Target, archease from Planctomycetota: MYEMFEHTADLGIHVRAATLESLLVDAARGLTAVIATDPGRIEPTVEEHFAVAGADPAWLLLDWVAEVHAAFEVRRMLFRDFEVAVSESGLEATARGERYDPARHSLAHEVKAVTQHDLAVQPTADGWEARFIVDI

Starting nanobody, numbered sequentially along its chain: EVQLQESGGGLVQAGGSLRLSCAASGSSSTFKYMGWYRQAPGKQREVVAVIYIGFAPYYVDSVKGRFTISRDNAKNTVYLQMNSLKPEDTAVYYCNVQDADDPYEGEWGKGTLVTVSS

All structures and outcomes here are computed rather than measured, with each effect resting on how a model rates the predicted interface.

## Step 1

Q: What does F55D/D99Q, in the nanobody's CDR2 and CDR3 loops, do?

A: Predicted binding is far weaker, so the starting sequence remains the working design. F55 rests against target L20, A55 and P57, while D99 has no steady partner. The variant cannot be placed reliably, plausibly because aspartate brings charge to a nonpolar patch.

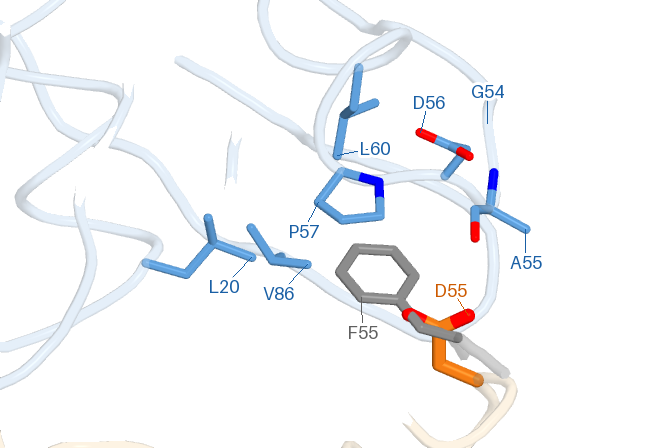
F55D overlaid on the earlier pose, with the old side chain gray, the new one orange and target residues, including L20, A55 and P57, blue. Dashes in these pictures mark polar contacts in a single prediction; the text goes by what most predictions agree on, which may be fewer bonds.

## Step 2

Q: How does Y52G/I53F, within CDR2, fare?

A: The calculation strongly disfavors it. Y52 covers target L20, V86 and W128, and I53 meets target E88. No dependable arrangement emerges afterward. Glycine probably leaves a hydrophobic gap, though the bulkier F53 may contribute.

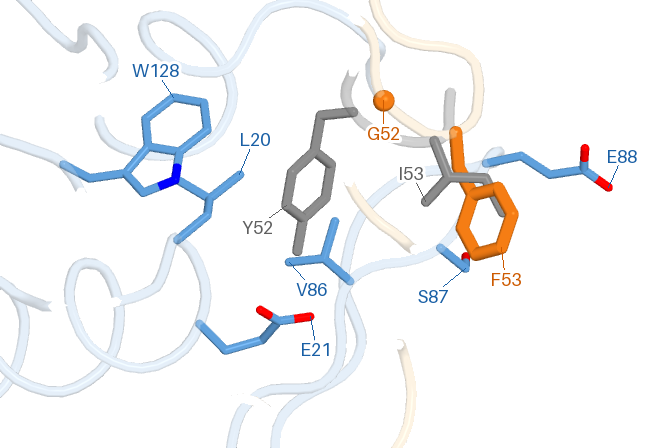
Y52G/I53F near target L20, V86, E88 and W128.

## Step 3

Q: What follows from I53S/D101V, in CDR2 and CDR3?

A: The pair is predicted to diminish binding greatly, and the nanobody's position becomes uncertain. Serine may not replace the packing of I53 against target E88. D101 has no consistent contact, but valine there could alter its loop.

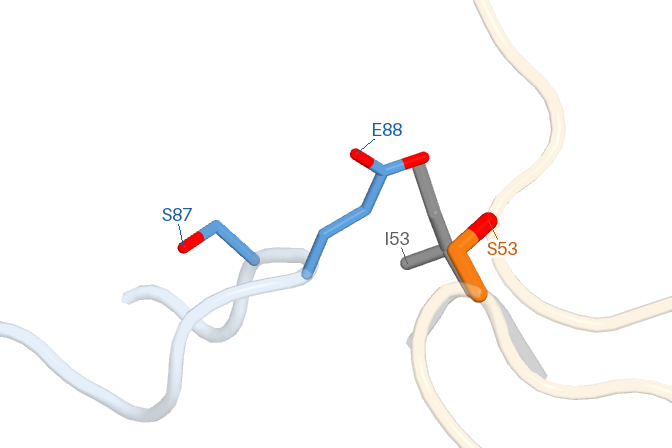
I53S overlaid on the earlier pose, beside target S87 and E88.

## Step 4

Q: What is the effect of G54R/Y58W, both in CDR2?

A: It is predicted to boost binding and becomes the working design. Binder G54 only grazes target A55 and E88, whereas R54 lies against E88 and forms a salt bridge with it. W58 keeps tyrosine's partners, target Q122 and P123. Elsewhere, binder I53, F55 and P103 gain contact with target S87, V86 and T19 respectively, while F55 leaves target L20. Charge pairing, the broader ring or both could explain the gain.

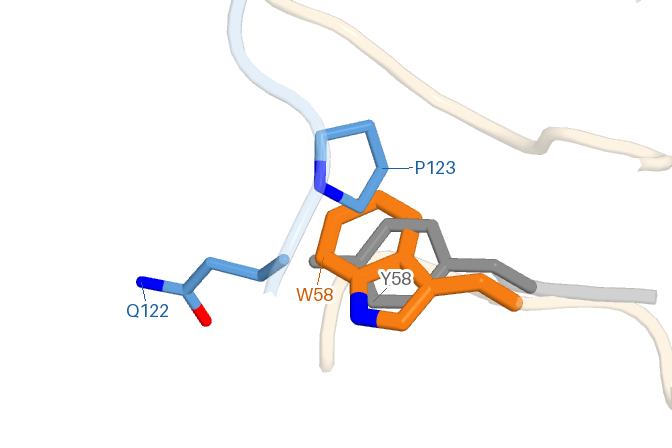
Y58W beside target Q122 and P123.

## Step 5

Q: How does R54H/F55H/A100Y, spanning CDR2 and CDR3, compare?

A: It is predicted to be very harmful, with no reliable placement. Mostly neutral histidine probably sacrifices the salt bridge from R54 to target E88, and is more polar than F55, which sits on target A55, P57, L60 and V86. A100 only brushes target E21, and tyrosine's role is unclear.

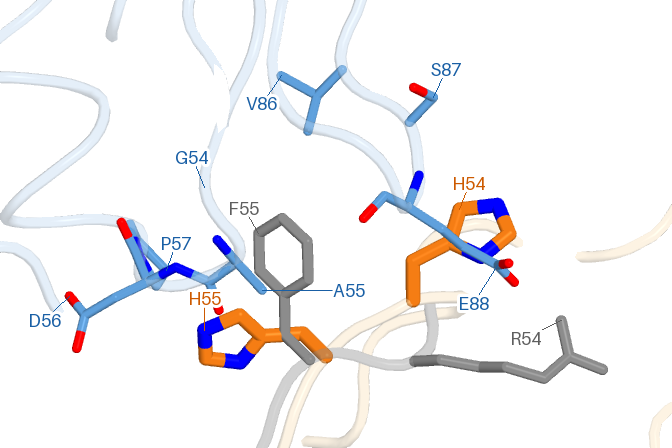
R54H/F55H overlaid on the earlier pose, near target A55, P57 and E88.

## Step 6

Q: What happens with I53H/R54Q/W58N in CDR2?

A: Predicted binding is much weaker, and the new contacts are uncertain. I53 lines target V86, S87 and E88, R54 pairs with that glutamate, and W58 covers target Q122 and P123. Removing both a charge and a large ring may cost too much.

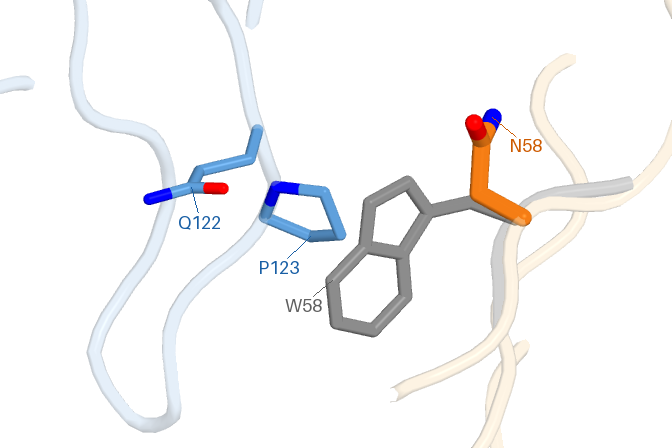
W58N overlaid on the earlier pose, beside target Q122 and P123.

## Step 7

Q: What does the CDR2 substitution R54K do alone?

A: It is predicted to strengthen binding and is carried forward. Lysine retains a positive charge and still lies against target E88, but the salt bridge disappears, as does the contact of binder P103 with target T19. The contacts do not explain this improvement.

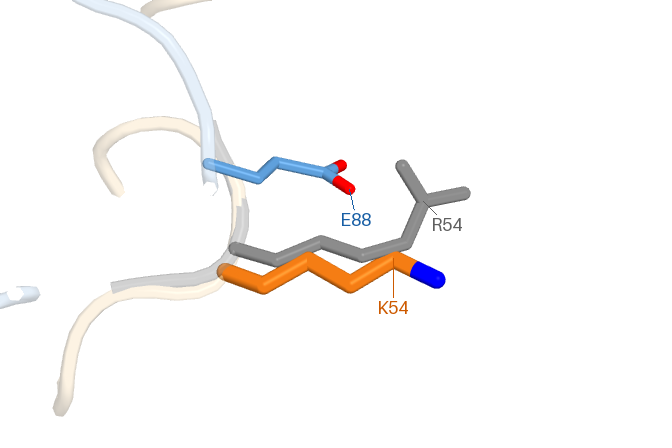
R54K beside target E88.

## Step 8

Q: How does K32W/K54Y, in CDR1 and CDR2, turn out?

A: It is heavily disfavored by the calculation, which finds no convincing complex. K32 forms a salt bridge with target E21 and a hydrogen bond to the target V86 backbone, while K54 touches target E88. Bulky, neutral rings probably suit these acidic neighbors less than lysines do.

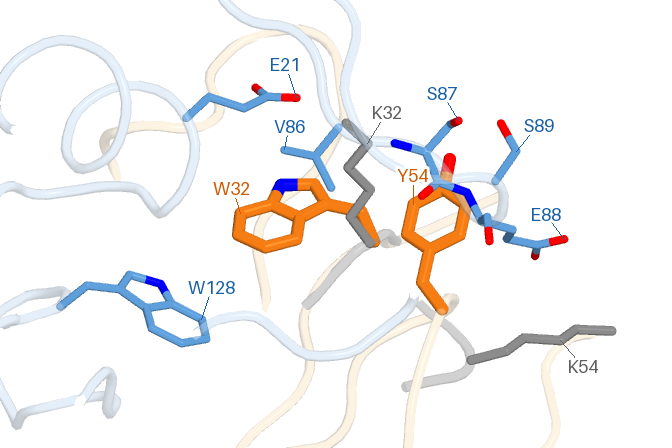
K32W/K54Y overlaid on the earlier pose, near target E21, V86 and E88.

## Step 9

Q: What comes of F55S by itself in CDR2?

A: This substitution is predicted to weaken binding sharply. F55 spans target A55, P57, L60 and V86, and with serine the nanobody has no settled position. The result belongs to this one site, suggesting that a small polar group cannot cover the hydrophobic patch.

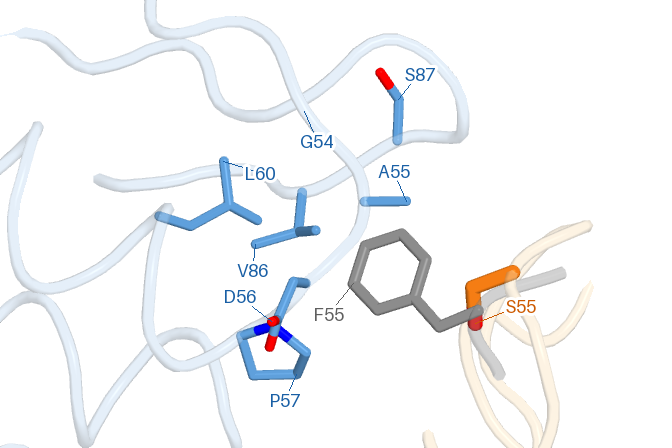
F55S near target A55, P57, L60 and V86.

## Step 10

Q: What does Q98V/D101Y, confined to CDR3, change?

A: Predicted binding is far weaker, without a trustworthy pose. Beforehand, Q98 only skims target A18 and T19, and D101 has no regular partner, so the contacts offer little explanation.

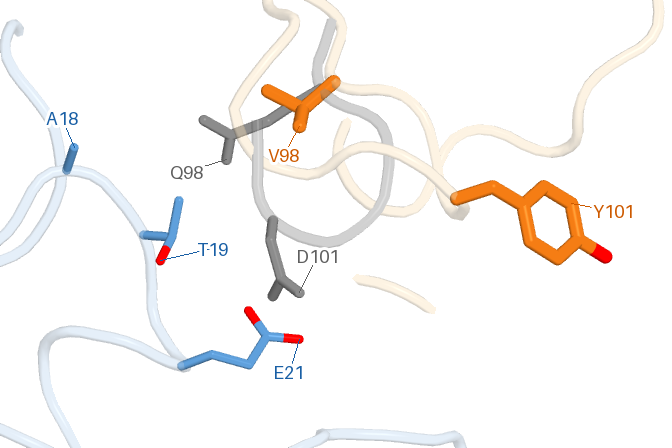
Q98V/D101Y with target A18, T19 and E21.

## Step 11

Q: How does W58Y/D102N, in CDR2 and CDR3, perform?

A: The pair is predicted to diminish binding substantially. Y58 meets target Q122 and P123 as W58 does, while N102 loses the aspartate's faint contact with target T19. The smaller ring or lost charge may matter, but such similar contacts hardly account for the large drop.

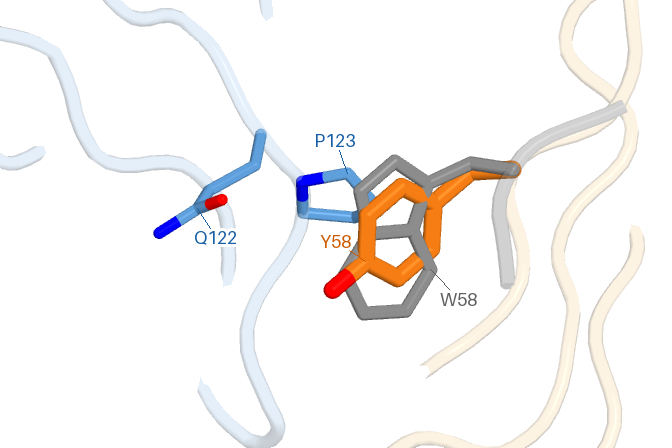
W58Y beside target Q122 and P123.

## Step 12

Q: What results from Y33W/Y52H/F55L, across CDR1 and CDR2?

A: The combination is predicted to be highly harmful, leaving the pose unresolved. Y33 leans on target W128, Y52 on target L20, V86 and W128, and F55 on the patch around target P57. Reshaping all three probably spoils their fit.

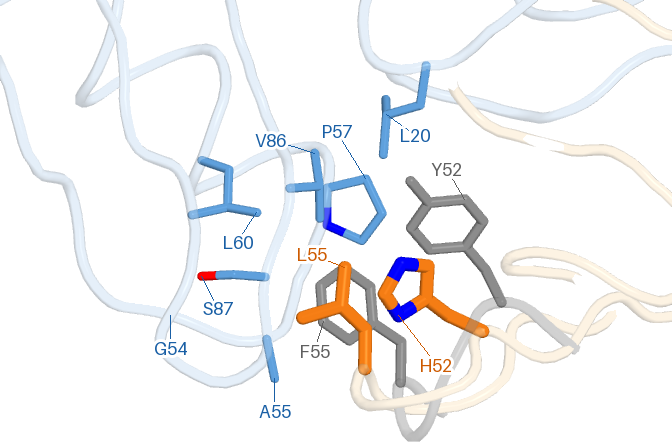
Y52H/F55L near target L20, P57, L60 and V86.

## Step 13

Q: What about Y52L/F55L/W58Y, all in CDR2?

A: The calculation strongly disfavors it and yields no firm placement. The original rings cover target residues including L20, P57 and P123, respectively. Leucine is still hydrophobic, so size and flatness may matter too, although W58Y could share responsibility.

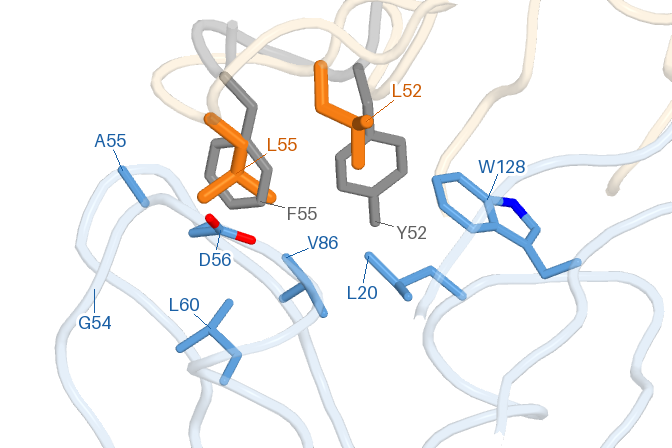
Y52L/F55L near target L20, L60, V86 and W128.

## Step 14

Q: Where does V50Q/A100R/D101H, in CDR2 and CDR3, lead?

A: Predicted binding is much weaker, and the variant's contacts cannot be assigned. V50 sits against target P123, where polar glutamine may fit poorly. A100 scarcely reaches target E21, and any attraction arginine offers that glutamate is apparently insufficient. D101 has no stable contact to lose.

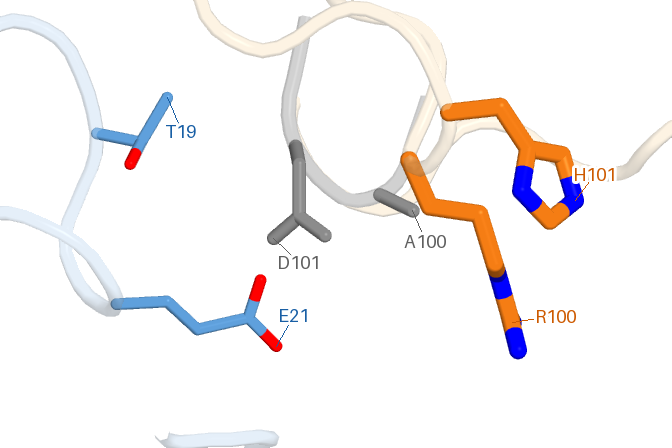
A100R/D101H overlaid on the earlier pose, with target T19 and E21.

## Step 15

Q: How does Y33I/Q98H/Y104L, in CDR1 and CDR3, fare?

A: It is predicted to weaken binding greatly, with no clear pose. In the working design, Y33 contacts target W128, Q98 grazes target A18 and T19, and Y104 lacks a steady partner. Altered packing or loop shape is possible, but no single cause is isolated.

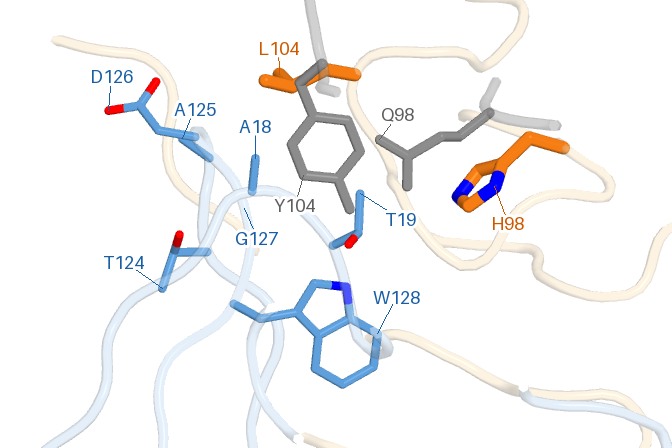
Q98H/Y104L with target A18, T19 and W128.

## Step 16

Q: What does Y33Q/K54R/G106L, one substitution per CDR, do?

A: It is predicted to be helpful and becomes the working design. The pose shifts. Q33 keeps tyrosine's contact with target W128 and adds a hydrogen bond to it. Where K54 meets only target E88, R54 lies against target A53, E88 and G90 and hydrogen-bonds to the target backbone at A53, G54 and E88. L106 reaches target T19, where glycine had no steady contact.

Binder K32, F55 and Q98 also gain packing against target E21, D56 and T19 respectively, while F55 leaves target V86. Arginine's several hydrogen-bond donors may suit this pose, but the three substitutions cannot be credited separately.

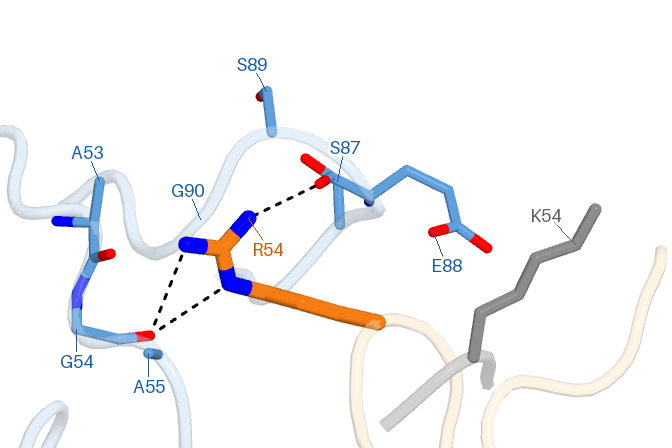
K54R near target A53, G54, E88 and G90.

## Step 17

Q: What is the effect of K32L/Y52M/R54G, in CDR1 and CDR2?

A: Predicted binding is weaker, so the working design stays. L32 loses lysine's salt bridge to target E21 and hydrogen bond to target V86. M52 keeps target L20 but trades V86 for W128. Binder G54 gives up arginine's hydrogen bonds and merely brushes target A55 and E88. Binder Y37 and Y104 gain hydrogen bonds to the target backbone at T124 and V84 respectively, and Y104 meets target E21, apparently without offsetting the losses.

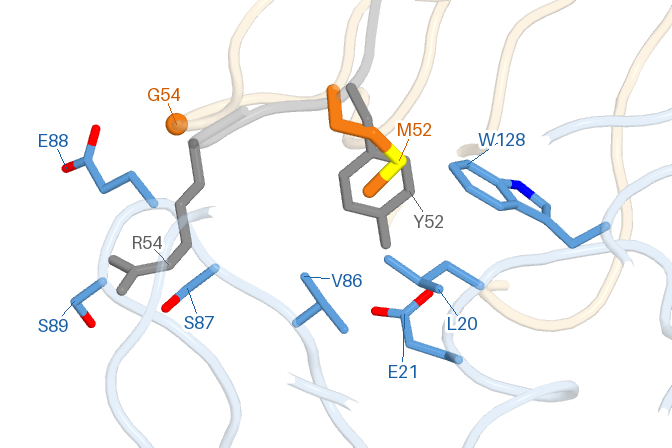
Y52M/R54G near target L20, V86, E88 and W128.

## What the predictions favor

The best design comes from step 16. It carries Y33Q/G54R/Y58W/G106L relative to the start, and its predicted binding is far stronger.

Final sequence: EVQLQESGGGLVQAGGSLRLSCAASGSSSTFKQMGWYRQAPGKQREVVAVIYIRFAPWYVDSVKGRFTISRDNAKNTVYLQMNSLKPEDTAVYYCNVQDADDPYELEWGKGTLVTVSS

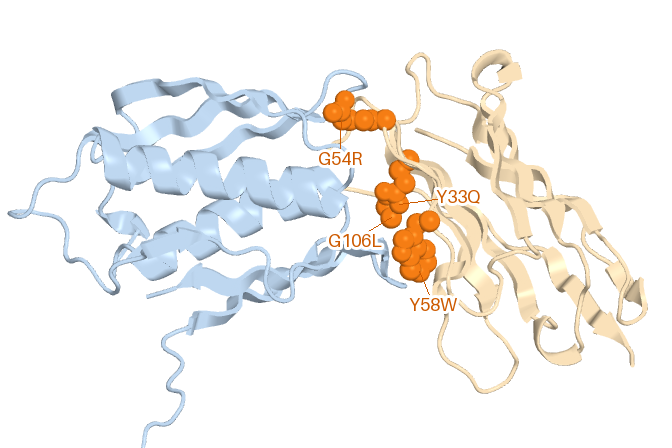
The final complex, with the target pale blue, the binder pale orange and side chains that differ from the start as orange spheres.

The predictions favor an aromatic CDR2: F55 on target A55, P57 and L60, Y52 on target L20 and V86, and W58 on target P123. Of these, only F55 is tested alone. Binder V50 and I53 add packing, and framework Y37, R45 and V47 hold the target stretch from P123 to D126.

Around these rings, they favor long, positive side chains at binder position 32, facing target E21, and 54, facing target E88. Lysine is preferred at 54 in the one direct comparison, though arginine serves in the best design's shifted pose. That design also pairs polar Q33 with target W128 and nonpolar L106 with target T19.

The predictions argue against shrinking the CDR2 rings or making them more polar, and against neutralizing positions 32 and 54, though most of this evidence comes from combined substitutions. Sparse contact does not make CDR3 safe to change: every variant that alters binder positions 98 to 102 or 104 is strongly disfavored, always with more than one substitution present.